Student: The target is a ParA family protein from Corynebacterium poyangense: MIIAIVNTKAGVGKQLSVFLGLAAKWRGFSARISDLDRQGSCFSWAREATDREKGFPFAVISATATDIERLRFPEGVISIMDTPPGSPREIQSALDVADFIIIPTSPKP
The starting minibinder has 75 residues: SDLALLREALRAYAERFGDASFDPNSGLFTYRPNGELIYMFVARPTRDPATRRRIRRVIELAERDDPRAAALAAQ

Computed backbone of the complex, before any changes:
Amino acid sequence: MIIAIVNTKAGVGKQLSVFLGLAAKWRGFSARISDLDRQGSCFSWAREATDREKGFPFAVISATATDIERLRFPEGVISIMDTPPGSPREIQSALDVADFIIIPTSPKP
Amino acid sequence: SDLALLREALRAYAERFGDASFDPNSGLFTYRPNGELIYMFVARPTRDPATRRRIRRVIELAERDDPRAAALAAQ
Repeated sequence: MIIAIVNTKAGVGKQLSVFLGLAAKWRGFSARISDLDRQGSCFSWAREATDREKGFPFAVISATATDIERLRFPEGVISIMDTPPGSPREIQSALDVADFIIIPTSPKP
Repeated sequence: SDLALLREALRAYAERFGDASFDPNSGLFTYRPNGELIYMFVARPTRDPATRRRIRRVIELAERDDPRAAALAAQ
């Protein structure tokens, strides 16, 4: 199953993608995060967790949003794509590959 | 089913944080430990052009912080 988190603002999707991965593992599924922001916080966060020897209970890989159609999505794994705030082309690619789209929004206070 | 799997993951996420909840009918996910309310729109990508146009419109509205994004997402 492929879940794309389509962010409109920086910062929201990284926490959500990590917590969805943890939730999937808690329910007995395998999970994997594709961080499509090369400056992305998910990949940096996973590296920090690994350096502290705790690590995430799932893989986090780094890729570019321009390569979405070239990404491998293993069977039997919940694949979570954390997409950066992006161009219409990158949004189109996410819509083409994903089974589910999550669009995090925040009402302005 | 795939929808059931997504609902279980979101339920487990909400249980973990205590102050988080997910309403699958409205597509709202709330998260309050940081004082910020986060809405989630959960859509199934289809080959249907009308559904794809609706998803793009939700994204456009959300980029502008337009509250109609959540209402459109809930349809």
Where do they meet?

Tutor: The binder's third strand pairs with target I101 to T105. Its first helix lies across target F19, L20, F29 and F100, and its second covers target V6, I91, L95 and I103. Every structure and every gain, loss or tie here is a computational estimate, not a measurement.

Student: Taking the start as the reference, what do binder changes A12->V and D65->S do?

Tutor: They are predicted to be harmless. V12 settles against target W26, while S65 trades a salt bridge to target K9 for hydrogen bonds to K9 and the K108 backbone. The reference stays.

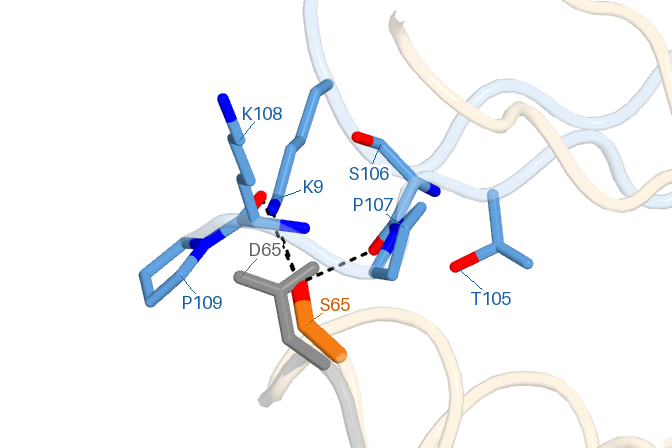
D65->S near target K9 and K108, with the old side chain gray, the new one orange and target residues blue. Here and below, any dashes link polar atoms that lie close in one sampled model; only those that persist from model to model count as bonds in the text.

Student: What about F17->M with P45->I?

Tutor: This design outperforms in silico and becomes the reference. M17 loses steady contact with target F19. I45 keeps proline's contacts, adds target A98 and hydrogen-bonds to the backbone of target D99. Proline lacks an amide hydrogen, so replacing it plausibly extends the strand pairing, though neither change is tested alone.

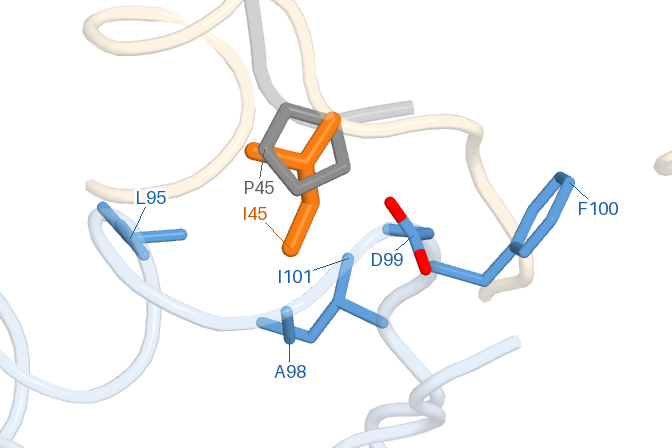
P45->I beside target L95 and A98 to I101.

Student: And F41->V with I59->S?

Tutor: The pair is predicted to be very harmful and is dropped. Binder F41 and I59 both covered target I103, with I59 also reaching V6 and I91. Shrinking both may leave that hydrophobic patch bare, but the new pose is too uncertain to read.

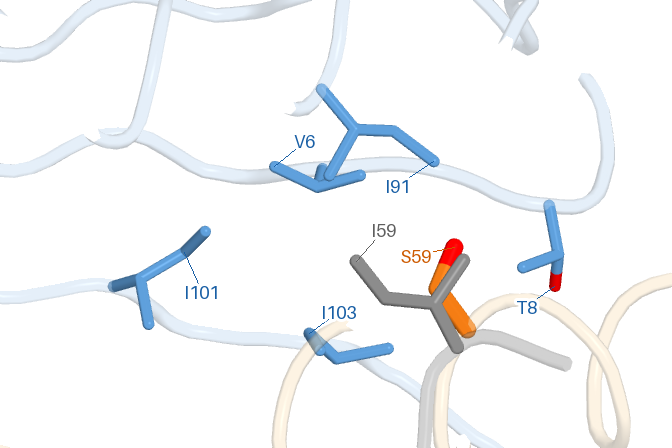
I59->S with target V6, I91 and I103.

Student: How do L10->M and P33->T fare?

Tutor: They tie in silico, so the reference holds. M10 touches target F19 as well as L20, and T33 gives up a marginal contact with target Q15.

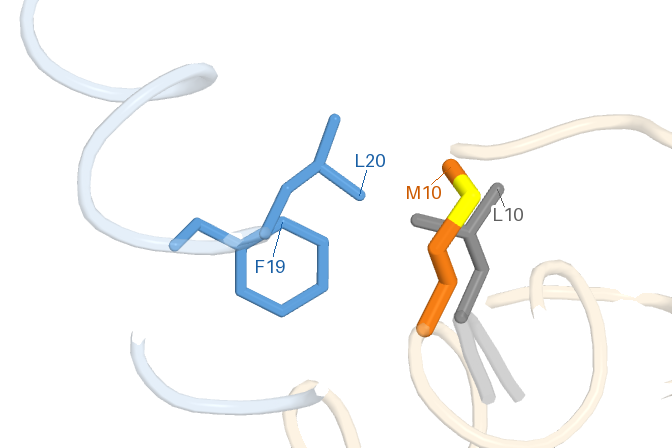
L10->M beside target F19 and L20.

Student: What about L3->V with M40->Y?

Tutor: The predicted effect is neutral, and neither is kept. V3 still rests on target F100. Y40 retains target L16 and I102 and adds P104, so this pocket seems to have room for a ring.

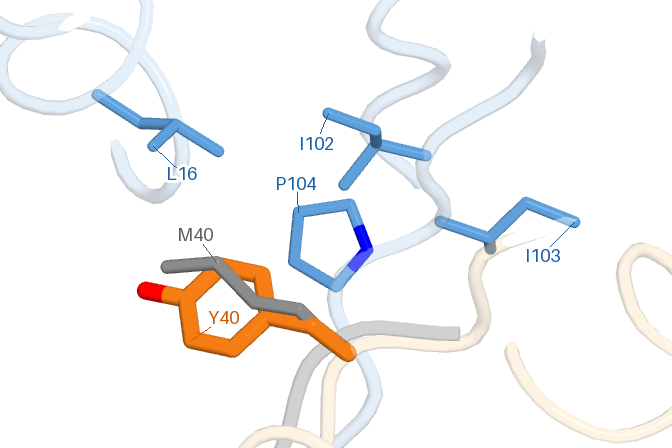
M40->Y among target L16, I102 and P104.

Student: And F29->A with A62->T in the binder?

Tutor: They are predicted to be harmless, leaving the reference unchanged. A29 lets go of target F19, while T62 extends from target T8 to I103 and T105. Binder R52 also loses target L95, so gains and losses may cancel.

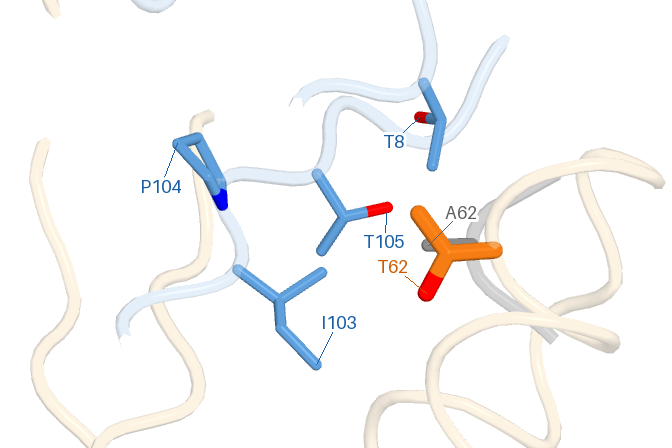
A62->T near target T8, I103 and T105.

Student: What does I45->V do alone?

Tutor: It performs about the same in silico, and I45 stays. Valine, also branched and hydrophobic, keeps the same packing and the backbone bond to target D99.

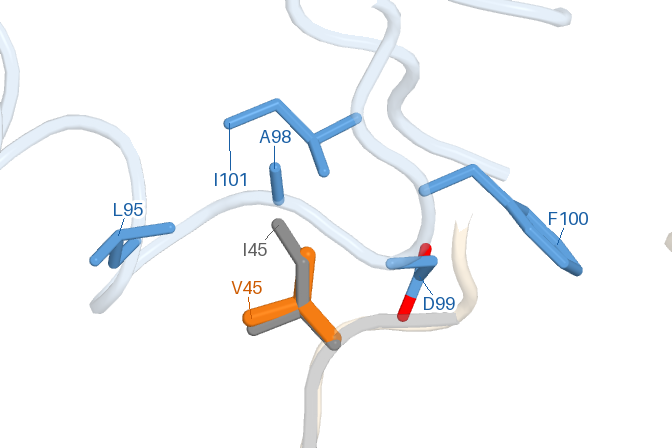
I45->V against target L95 and A98 to I101.

Student: How about F41->Y with A43->S?

Tutor: The pair is predicted to be helpful and enters the reference. Both keep their backbone bonds, to target I103 and I101 respectively, and the ring still covers I103. Binder A70 gains target P107, but neither new hydroxyl shows a target partner, so the contacts leave the gain largely unexplained.

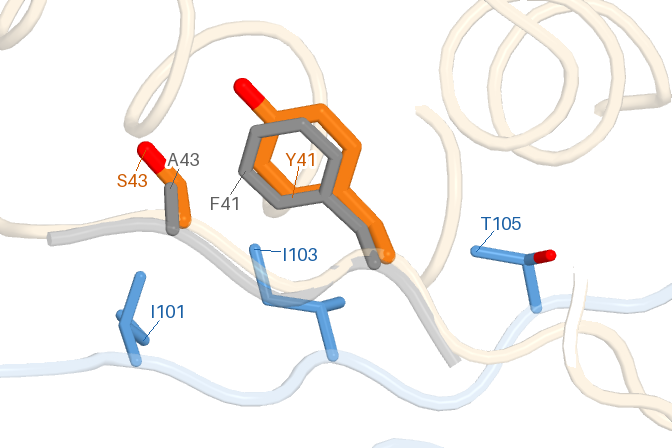
F41->Y and A43->S along target I101, I103 and T105.

Student: What of A12->N, M40->Q and E63->Q?

Tutor: That design underperforms in silico and is set aside. Q40 only grazes target L16, I102 and P104, where methionine sat snugly. N12 remains peripheral, and Q63 loses target P85. A polar amide probably suits the hydrophobic pocket around position 40 poorly, although the blame may be shared.

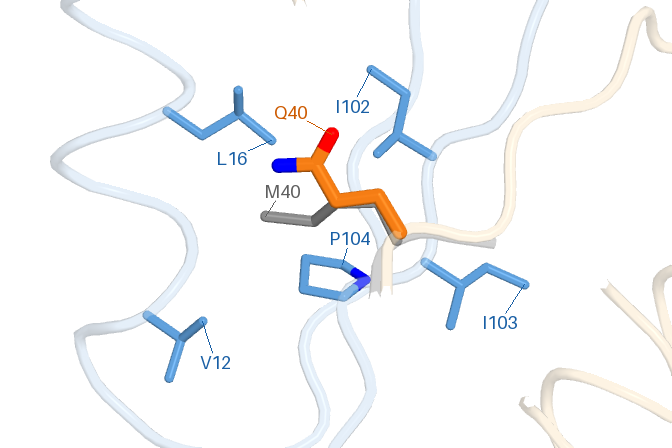
M40->Q with target L16, I102 and P104.

Student: And Y13->L, Y39->E and I59->W?

Tutor: Together they are predicted to be harmful, so none is kept. L13 still meets target F19. E39 retains its backbone bonds to target T105 but loses the ring's contact with P107. W59 leaves target V6 and I103 for S87 and P88 while keeping I91, which suggests it is too bulky for isoleucine's place.

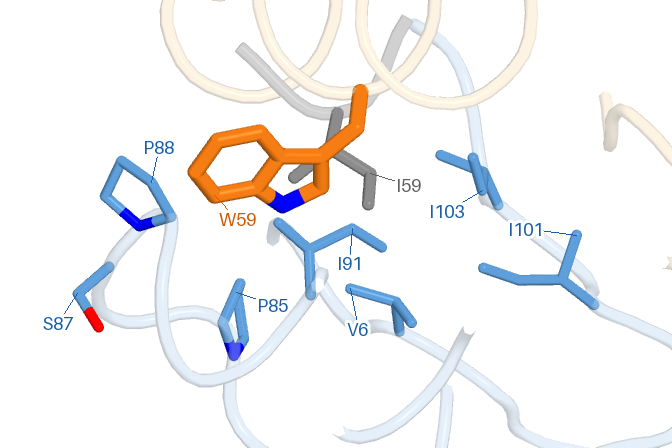
I59->W among target V6, S87, P88, I91 and I103.

Student: What happens with P67->V?

Tutor: It is neutral in silico, and the reference stands. The residue's contact shifts from target P107 to T105, so proline seems dispensable here.

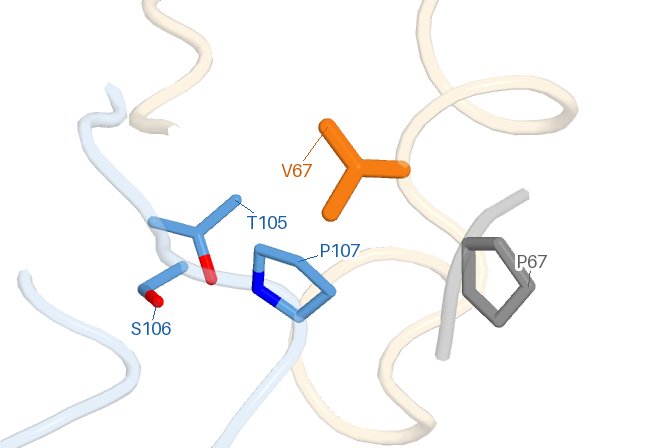
P67->V near target T105 to P107.

Student: How do L3->Y and I45->Q do?

Tutor: They underperform badly in silico and are discarded. Y3 still lies on target F100, but Q45 loses both the packing around target L95 and the backbone bond to D99. Glutamine has an amide hydrogen too, so that bond may also depend on a hydrophobic side chain anchoring the strand's end. Y3 could contribute to the loss as well.

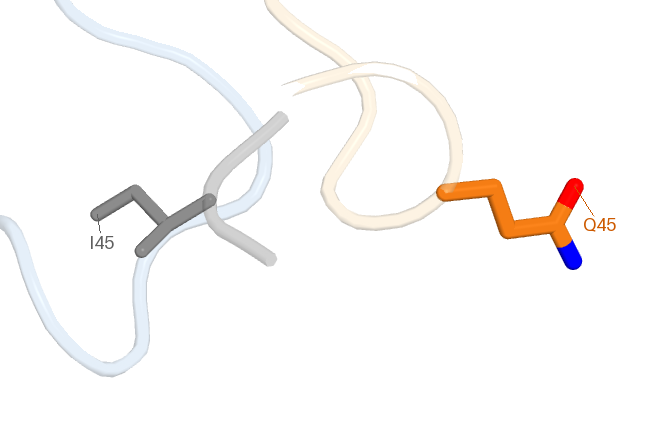
I45->Q, with the old binder laid onto the new pose and no target residue close enough to draw.

Student: What about A9->L?

Tutor: It is predicted to be helpful and joins the reference. Alanine only brushed the target helix, whereas leucine nestles against target L20, A23, A24 and R27. Filling that gap apparently outweighs the contacts the binder's second helix loses with target I91 and L95.

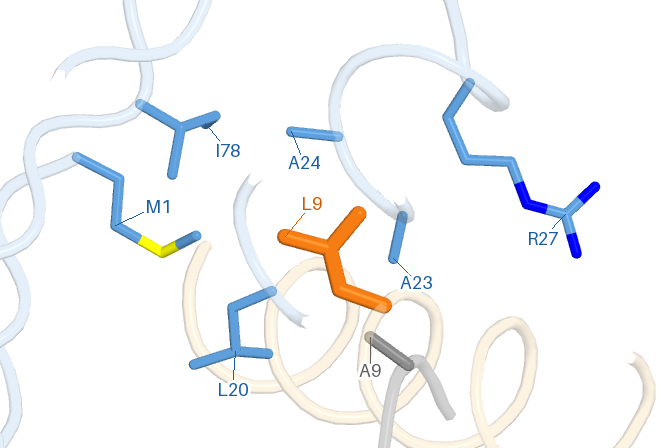
A9->L beside target L20, A23, A24 and R27.

Student: And M40->L, R44->P and A62->S?

Tutor: The trio outperforms in silico, giving a new reference. L40 holds target L16 and I102 and reaches P104, while P44 stays on target F100 as arginine did. S62 adds hydrogen bonds to target T8 and the P104 backbone. Those may help, but threonine here was part of a tie, and no change can claim the credit alone.

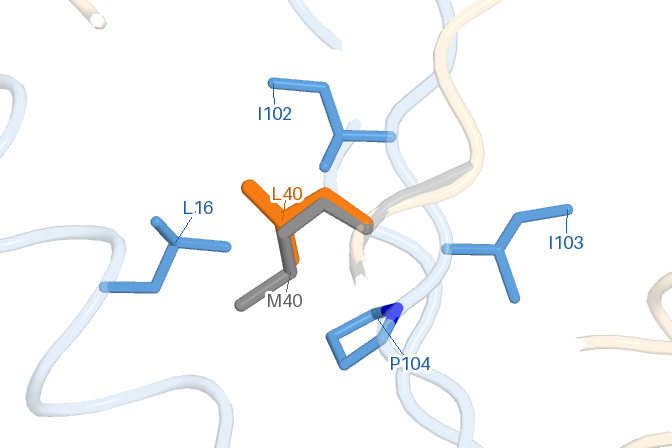
M40->L among target L16, I102 and P104.

Student: What do L6->A, Y41->F and A70->P do?

Tutor: They are predicted to be severely harmful, and the reference is retained. A6 loses target F100 and scarcely reaches M1. F41 keeps tyrosine's contacts, and P70 spreads from target P107 to T105 and S106. The lost leucine packing is a likely cause, though the missing hydroxyl or a proline distorting the binder's third helix could also matter.

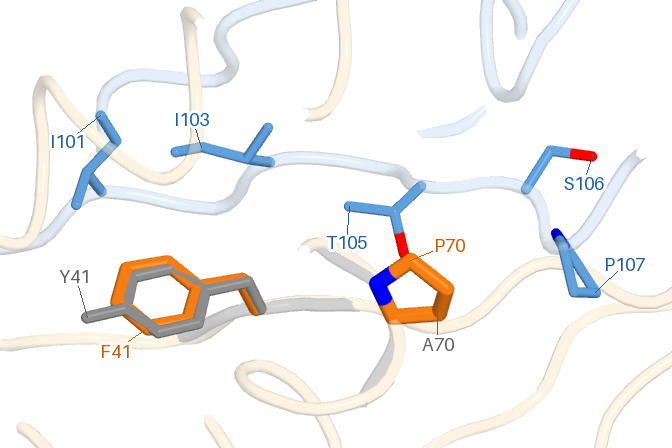
Y41->F and A70->P with target I103 and T105 to P107.

Student: How does L37->P fare?

Tutor: It makes no real difference in silico and is not adopted. Proline touches target P107 as leucine did. Neighboring binder E36 loses its links to target K9 and S106, at little apparent cost.

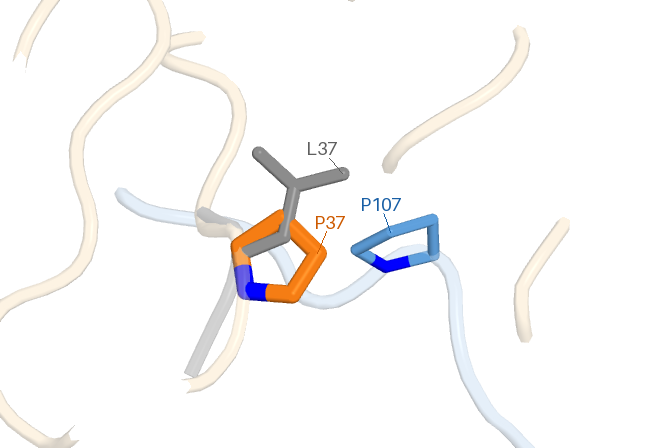
L37->P beside target P107.

Student: And I45->V on this reference?

Tutor: It is again predicted to be harmless, so I45 remains. Valine preserves the packing and the backbone bond to target D99.

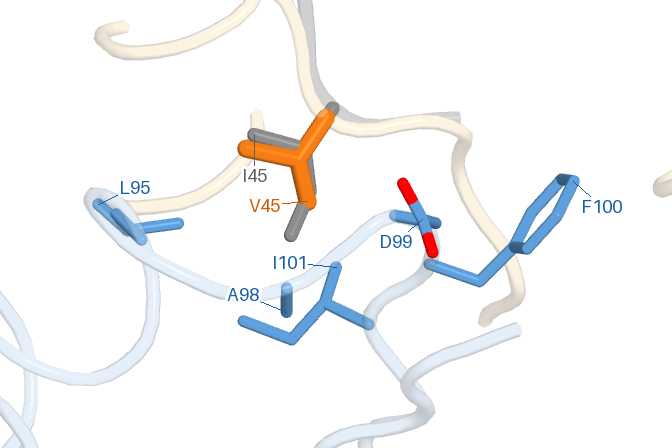
I45->V with target L95 and A98 to I101.

Student: Which design is best overall?

Tutor: The one carrying A9->L, F17->M, M40->L, F41->Y, A43->S, R44->P, P45->I and A62->S. It far outperforms the start in silico, with a confidently predicted interface.
Its sequence is: SDLALLRELLRAYAERMGDASFDPNSGLFTYRPNGELIYLYVSPITRDPATRRRIRRVIELSERDDPRAAALAAQ

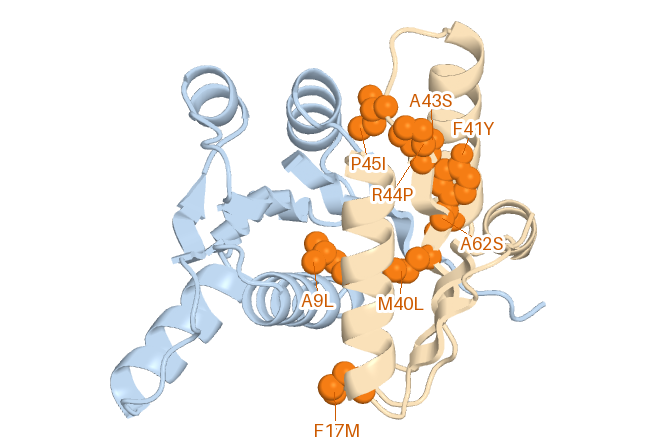
The final complex, with the target pale blue, the binder pale orange and side chains that differ from the start as orange spheres.

Student: So what does this target want from a binder?

Tutor: The predictions favor a strand, binder positions 39 to 45, paired with the target backbone from T105 to D99 and flanked by hydrophobic packing. They favor leucine or a similarly nonpolar residue at 40 against target L16 and I102, an aromatic ring at 41 over target I103, and isoleucine or valine at 45 by target L95. In the helices, the clearest gain is leucine at 9 against target A23 and A24. The best design also has leucine at 6 on target F100, isoleucine at 59 on target V6 and I103, and serine at 62 by target T8.

Judging from combined changes, the predictions argue against glutamine at 40 or 45, shrinking 6 or 41, and a tiny polar or very bulky residue at 59. Loop and edge positions such as 37, 65 and 67 appear more forgiving.